# Side-chain changes in a minibinder for a 2-iminobutanoate/2-iminopropanoate deaminase

The binder covered one face of a target helix, together with the loops at either end, on the 2-iminobutanoate/2-iminopropanoate deaminase from Atribacterota. This surface mixed charged side chains with nonpolar patches, and the 92-residue minibinder met it with its second and third helices. All structures and binding effects described here came from computation rather than measurement.

Target sequence: MDSIQVVVAGPKNVPYSGALYAGDFIYVSGQVPLDESKQVVGEDIETQTTFVLEKIETLLAKAGANLNHIVKTTVFLTDMKNFSKMNEAYGKKFKDIYPCRSCIEVGQLPAPVLIEIEAIAYFPKK

Starting binder sequence: SEEEEELREIFRRLMRLLRELLRELERAGNKELAKRVKYLMRELEEQEEELEEFENREDEEALRAFYQVIMKLARRILREFEEEQEEEEEEQ

Backbone model:
């Protein structure tokens, strides 16, 4: 049996997966606040952060996991002035243990959005 | 099986609730919350298309947990909508 399982396939003709299950971990590709029509959801950082974390939660749920299983996130911002408001929206999504995190400002994201978040979750199989 | 039929009924009820929420949001002109509901509806549809891949107990448990997450997120969107409506009424 293959020890790496695709939880969510990537877009057609691009070289990445949406989410992979490997060993005890789920790896979630960076999510941006775009809907299925590639339209940005939210004009402000709070709404975009909320939606990105909702997307990650749905991807994790396909493997039976949830946000509390996340042990690491990486947050990419286009403008570090948004750090405090991002933190407020982000913090509301976690209750008991906050993930380890890096947060960096980048020159550009692959869409006209304010934020992208990738995640790693610890979810051993029973 | 009985468990497959139960899961299909949960799917149908959840999709019905999402459709009604979407209609209310569109009627109110709330495009951003509507986009979030449409995203949930699409995720739900994709998992229904993959139902045949869930043929054992572990798959059924994962699907139930997935539906619970979708319901939780839908309720959050509804709460946000209701809060926005209350703020508008207080300002008038």
């Amino acid at each position: 049996m293959d020890s790496i399982q695709v939880v969510v396939a990537g877009p057609k003709n691009v070289p990445y997966s949406g989410a992979l299950y490997a060993g005890d971990f789920i790896y979630v590709s960076g999510q941006v606040p775009l809907d299925e029509s590639k339209q940005v959801v939210g004009e402000d950082i709070e709404t975009q952060t909320t939606f990105v974390l909702e997307k990650i939660e749905t991807l994790l749920a396909k493997a039976g996991a949830n946000l509390n299983h996340i042990v690491k996130t990486t947050v990419f911002l286009t403008d570090m002035k948004n750090f405090s408001k991002m933190n407020e929206a982000y913090g509301k999504k976690f209750k008991d243990i906050y993930p380890c995190r890096s947060c960096i400002e980048v020159g550009q994201l692959p869409a006209p959005v304010l934020i992208e978040i990738e995640a790693i979750a610890y979810f051993p199989k029973k | 099986s009985e468990e497959e039929e139960e899961l299909r009924e949960i799917f149908r009820r959840l999709m019905r609730l999402l459709r009604e929420l979407l209609r209310e949001l569109e009627r109110a002109g709330n495009k951003e919350l509507a986009k979030r509901v449409k995203y949930l509806m699409r995720e739900l549809e994709e998992q229904e298309e993959e139902l045949e891949e869930f043929e054992n107990r572990e798959d059924e448990e994962a699907l139930r947990a997935f539906y619970q997450v979708i319901m939780k997120l839908a309720r959050r969107i509804l709460r946000e909508f209701e809060e926005e409506q209350e703020e508008e009424e207080e300002e008038q």

Each candidate was made from, and compared with, the reference: the best design up to that point, initially the starting binder. Changes always refer to binder residues.

## L40S + E46I + F66G + R76I

In helix 2, binder L40 grazed target T58 and E46 formed a salt bridge with target K62. In helix 3, F66 rested on target A61 and K62, and R76 lay near the like-charged target K93. The candidate was a far poorer predicted binder, with no reliable placement. Losing the ring and placing glycine within a helix probably outweighed any relief of repulsion.

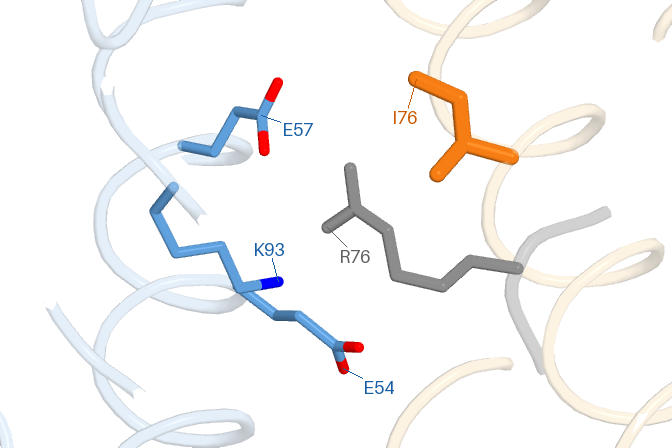
R76I overlaid on the earlier pose near target E54, E57 and K93, with the old side chain gray, the new one orange and target residues blue. Dashes in these pictures mark polar contacts in a single prediction; only those that persist from model to model count as bonds in the text.

## K35H + R42E + K72L

Binder K35 touched target D35 and V41 and hydrogen-bonded to the target V40 backbone, while R42 and K72 formed salt bridges with target E36 and E57, respectively. Replacing them was predicted to destabilize the complex severely, leaving its geometry uncertain. Both bridges presumably disappeared, and E42 would have faced another acid.

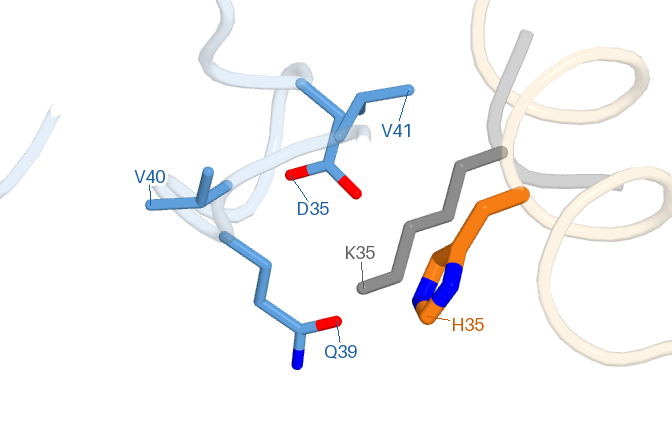
K35H overlaid on the earlier pose near target D35, Q39, V40 and V41.

## K35E + E46W + A62N + L73T

Binder K35 lay against target D35 and V41, E46 paired with target K62, A62 brushed target A61 and G64, and L73 touched target E54. This candidate underperformed in silico. E35 kept its packing but brought negative charge beside target D35, and W46 found no lasting partner. N62 remained marginal, while T73 still reached target E54. Repulsion and the lost bridge plausibly outweighed a new one between binder R76 and target E57.

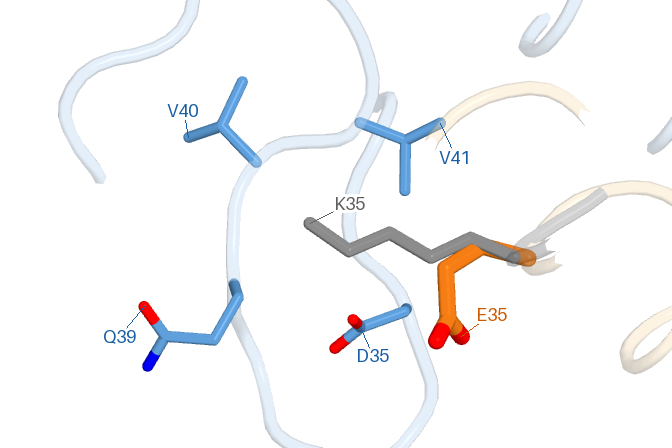
K35E beside target D35, Q39, V40 and V41.

## R36K + R42L

Binder R36 lay across target V41 and F51 and formed a salt bridge with target E54; R42 paired with target E36. The changes were predicted to be highly deleterious, and no dependable pose emerged. Leucine cannot form a salt bridge, and lysine lacks arginine's broad, flat guanidinium group, so either change could have been responsible.

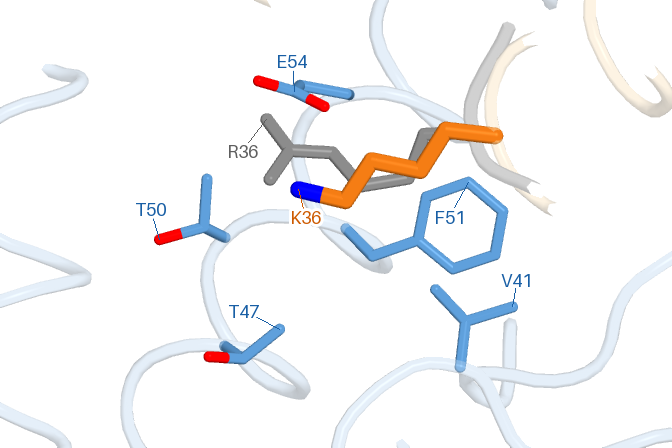
R36K near target V41, T47, T50, F51 and E54.

## Y39G + R42Y + V69P

Binder Y39 contacted target F51, K55 and T58, hydrogen-bonding to the last. R42 paired with target E36, and V69 touched target E57 and A61. The candidate fell far below the reference in silico and could not be positioned with confidence. Besides removing a central ring and a charge, it probably weakened both contacting helices with glycine and proline.

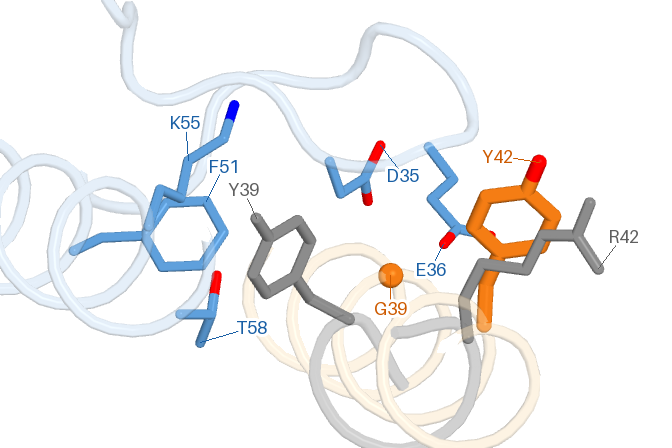
Y39G and R42Y overlaid on the earlier pose near target D35, E36, F51, K55 and T58.

## Y39H + L40F + F66I + E80N

The binder's Y39 ring covered target F51, K55 and T58, and its F66 ring covered target A61 and K62. L40 skimmed target T58, and E80 sat near the like-charged target E54. Together the changes were predicted to be very harmful, with the binding mode unresolved. Smaller replacements for both rings may have cost too much packing.

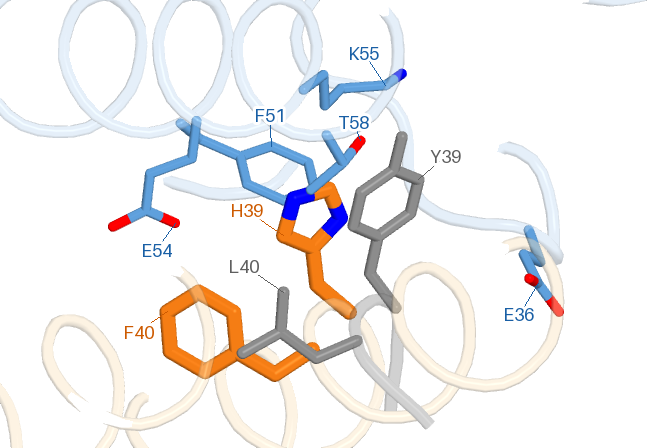
Y39H and L40F overlaid on the earlier pose near target E36, F51, E54, K55 and T58.

## E32M + R36L + F66M + R76K

Binder E32 hydrogen-bonded to the backbone of target G42 and E43, R36 paired with target E54, F66 met target A61 and K62, and R76 neighbored target K93. A much poorer predicted binder resulted, without a trustworthy pose. Methionine and leucine could not have reproduced those polar bonds, and K76 retained the potentially repulsive charge.

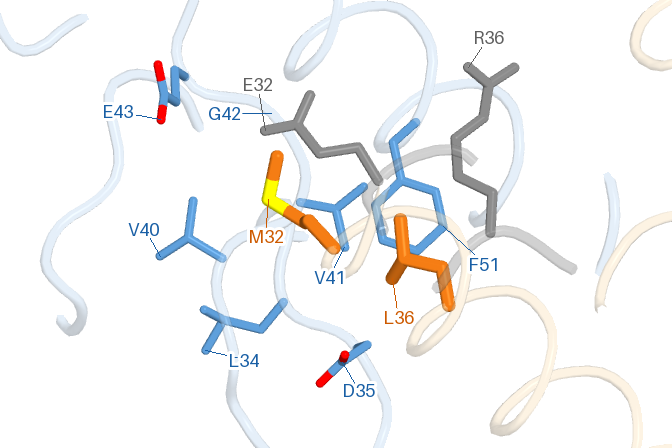
R36L and E32M overlaid on the earlier pose near target V40, V41, G42, E43 and F51.

## R42M + E43D

Binder R42 and E43 formed salt bridges with target E36 and K62, respectively. Changing both was predicted to destabilize the complex greatly, and the placement became unreliable. Methionine has no charge, and the shorter aspartate may have failed to reach the target lysine.

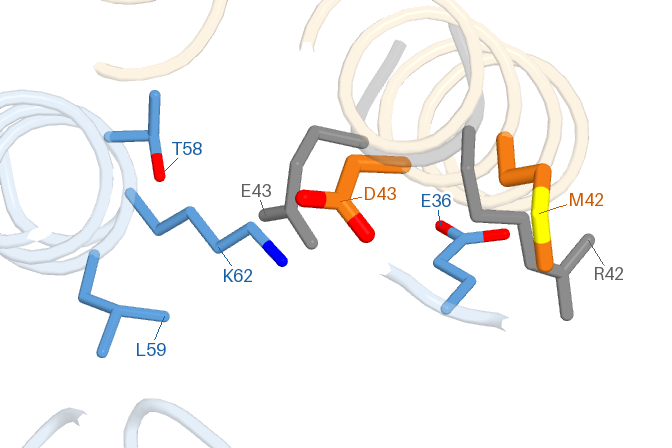
E43D and R42M overlaid on the earlier pose near target E36, T58, L59 and K62.

## E32R + A62V + L73F

Binder E32 bonded to the target G42 and E43 backbone, A62 lightly met target A61 and G64, and L73 leaned on target E54. The candidate underperformed badly in silico, yielding no convincing arrangement. A long cation at the loop or a bulky ring against the target helix may have fitted poorly.

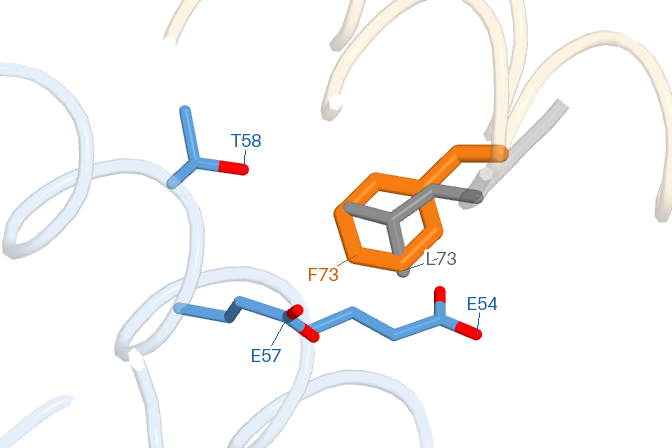
L73F near target E54, E57 and T58.

## Y39F + L78R

Binder Y39 lay on target F51, K55 and T58, with a hydrogen bond to T58, whereas L78 in helix 3 had no persistent target contact. The pair was predicted to be beneficial and became the reference. F39 kept the same packing without the hydrogen bond, suggesting that the ring mattered more than the hydroxyl. R78 stayed clear of the target, and the bridge from binder E46 to target K62 lapsed. These contacts did not explain the gain.

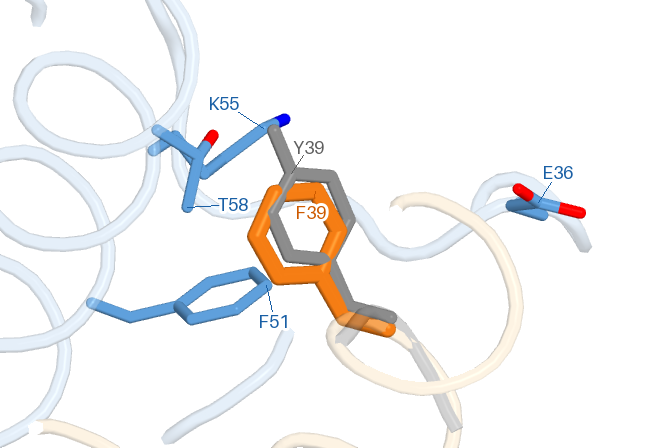
Y39F beside target E36, F51, K55 and T58.

## K35L + A62K + V69T

Binder K35 touched target V41 and bonded to the target V40 backbone, A62 grazed target A61, and V69 met target E57 and A61. This candidate outperformed the reference in silico and replaced it. L35 kept the contact with target V41, and T69 preserved valine's contacts. K62 reached target A63, although close to the like-charged target K125. Nonpolar packing by leucine and the longer reach of lysine may both have helped.

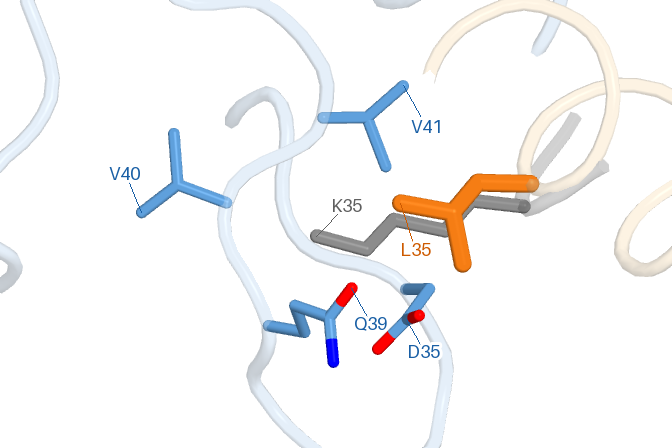
K35L beside target D35, Q39, V40 and V41.

## E58Q + K62I + R79E + E86A

Among these helix 3 positions, only binder K62 consistently met the target, touching target A63 near target K125. The set was predicted to stabilize the complex and was carried forward. I62 lay against target A63 and G64, while the other new residues stayed off the interface. Binder R76 also ceased to crowd target K93. Less repulsion and added nonpolar contact were plausible causes, though no change was tested alone.

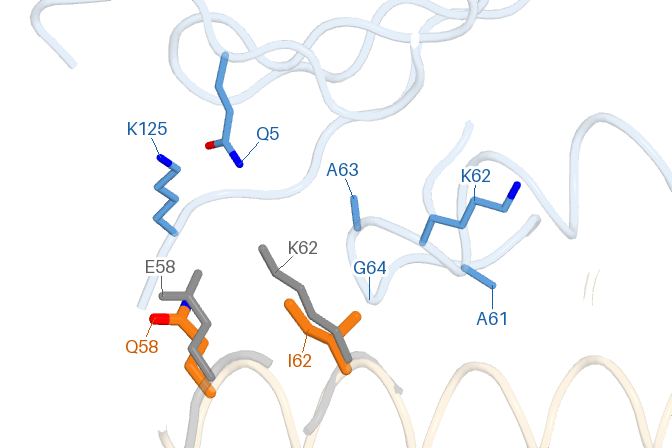
K62I and E58Q near target A61, K62, A63, G64 and K125.

## F39L + Q47W + L73E

Binder F39 covered target F51, K55 and T58, Q47 touched target K62, and L73 touched target E54. The changes were predicted to be strongly deleterious, and the pose could not be established. E73 would have faced the acidic target E54 and E57, and leucine may have been an inadequate substitute for the ring.

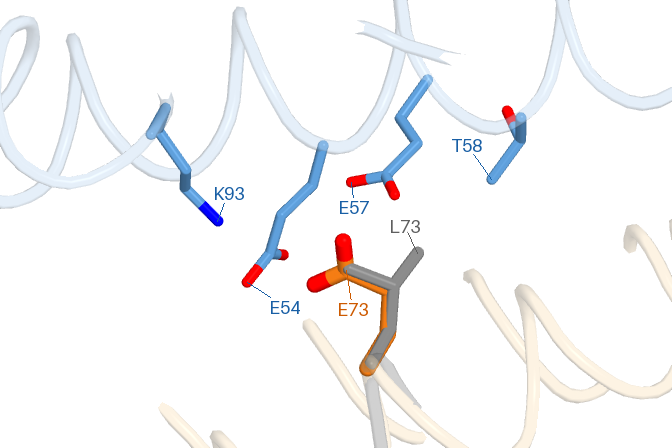
L73E overlaid on the earlier pose near target E54, E57, T58 and K93.

## E32D + L40K

Binder E32 touched target G42 and bonded to the backbone of target E43, close to that residue's negative charge; L40 only brushed target T58. The candidate was a far poorer predicted binder. D32 bonded to the target G42 backbone instead, and K40 gained a salt bridge with target E54. However, binder F39 lost target T58 and picked up target D35, suggesting that the new bridge came with a disruptive shift in packing.

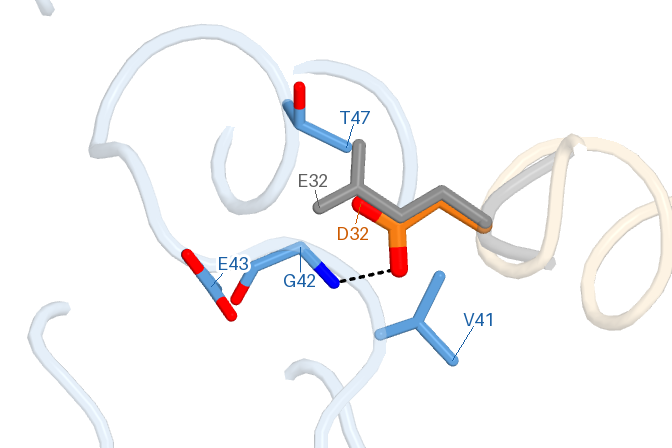
E32D beside target V41, G42, E43 and T47.

## I62W + F66V + L73Y

Binder I62 met target A63 and G64, F66 met target A61 and K62, and L73 met target E54. In silico, the candidate underperformed by a wide margin. W62 moved onto target K62, V66 kept the same partners with a smaller surface, and Y73 added a hydrogen bond to target E57. Binder E32 shifted to target T47, so the redistributed bulk may have seated the binder less favorably.

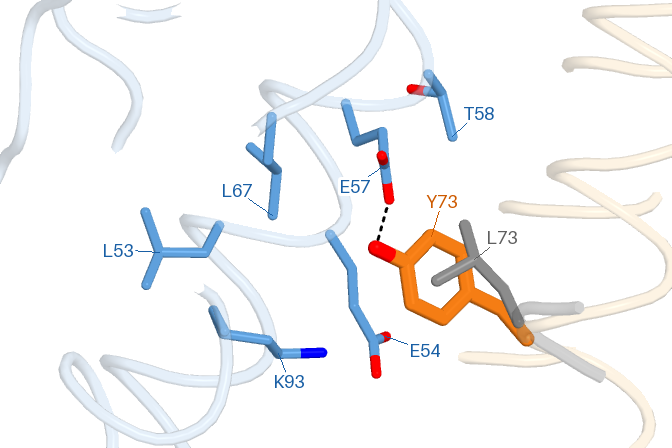
L73Y near target L53, E54, E57, T58, L67 and K93.

## F11Y + Q68E

Neither binder F11, in helix 1, nor Q68, in helix 3, had a lasting target contact. The changes were predicted to be neutral, and the reference was retained. Both new residues remained off the interface, which probably explained the indifference, although binder Q47 lost touch with target K62.

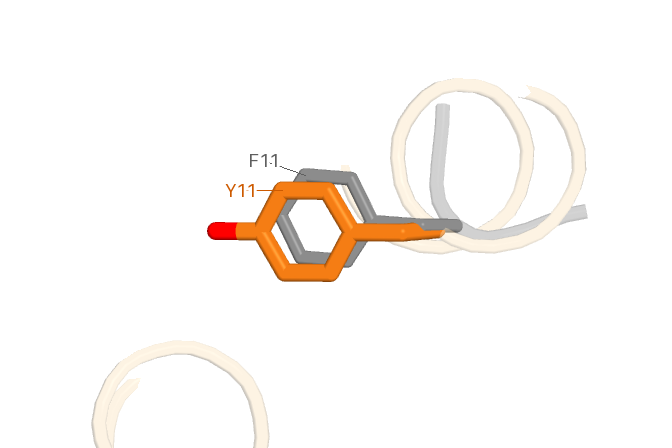
F11Y, with no target residue close enough to be drawn.

## R36K + R42M + I77D

Binder R36 and R42 formed salt bridges with target E54 and E36, respectively, and I77 skimmed target E54. The combination was predicted to be severely harmful and gave no credible pose. As with R36K + R42L, losing both arginines was a likely cause, perhaps compounded by an aspartate near target E54.

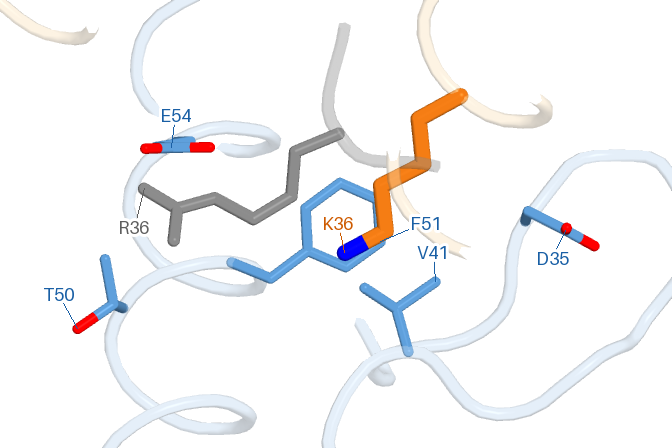
R36K overlaid on the earlier pose near target D35, V41, T50, F51 and E54.

## E32H + Q47S + L73I

Binder E32 engaged target G42 and E43, Q47 touched target K62, and L73 touched target E54. This candidate was predicted to be harmless but no better, so the reference stood. H32 rested against target T47, S47 lost its contact, and I73 reached both target E54 and E57. The E32 backbone bond and the Q47 contact therefore appeared replaceable in this setting.

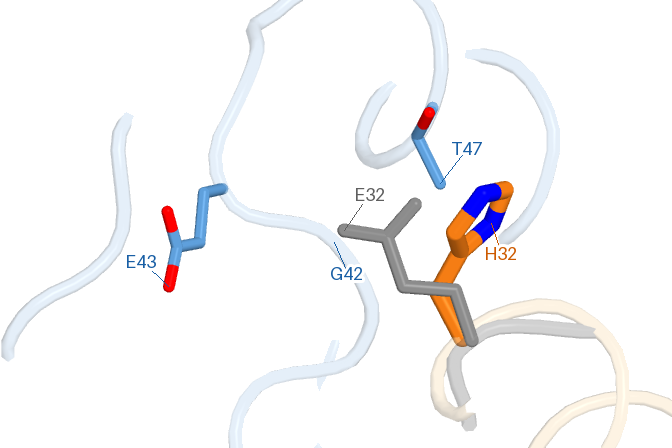
E32H beside target G42, E43 and T47.

## Final design

The best design combined K35L + Y39F + E58Q + A62I + V69T + L78R + R79E + E86A. It was a far better predicted binder than the start, with a confidently modelled interface.

Final binder sequence: SEEEEELREIFRRLMRLLRELLRELERAGNKELALRVKFLMRELEEQEEELEEFENRQDEEILRAFYQTIMKLARRIREEFEEEQAEEEEEQ

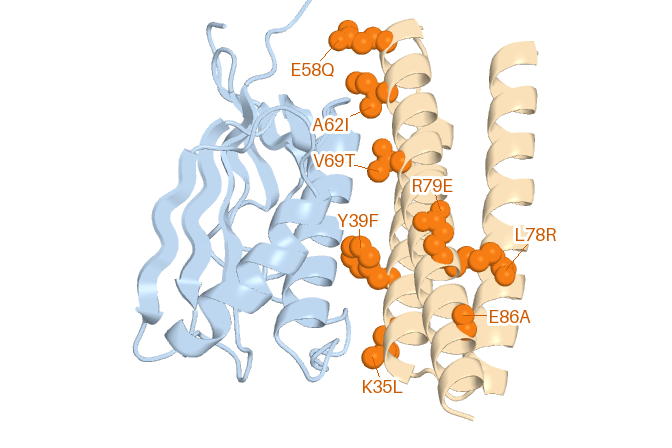
The final complex, with the target pale blue, the binder pale orange and side chains that differ from the start as orange spheres.

## What the predictions favored

Because changes came in groups, preferences at single positions remained inferences. On binder helix 2, the predictions favored leucine at 35 against target V41 and phenylalanine at 39 over target F51, K55 and T58. They also favored keeping binder R36, R42 and E43, paired with target E54, E36 and K62, respectively. Every candidate that replaced either arginine lost a reliable pose.

On binder helix 3, the favored residues were isoleucine at 62 against target A63 and G64, phenylalanine at 66 over target A61 and K62, a small branched residue at 69, lysine at 72 for target E57, and leucine or isoleucine at 73. Binder position 32 accommodated glutamate or histidine.

The predictions argued against acids facing target D35, E36 or E54, glycine or proline in the contacting helices, loss of the six-membered rings at binder 39 and 66, and aromatic bulk at binder 73. An added salt bridge or hydrogen bond did not ensure better predicted binding when the surrounding packing shifted.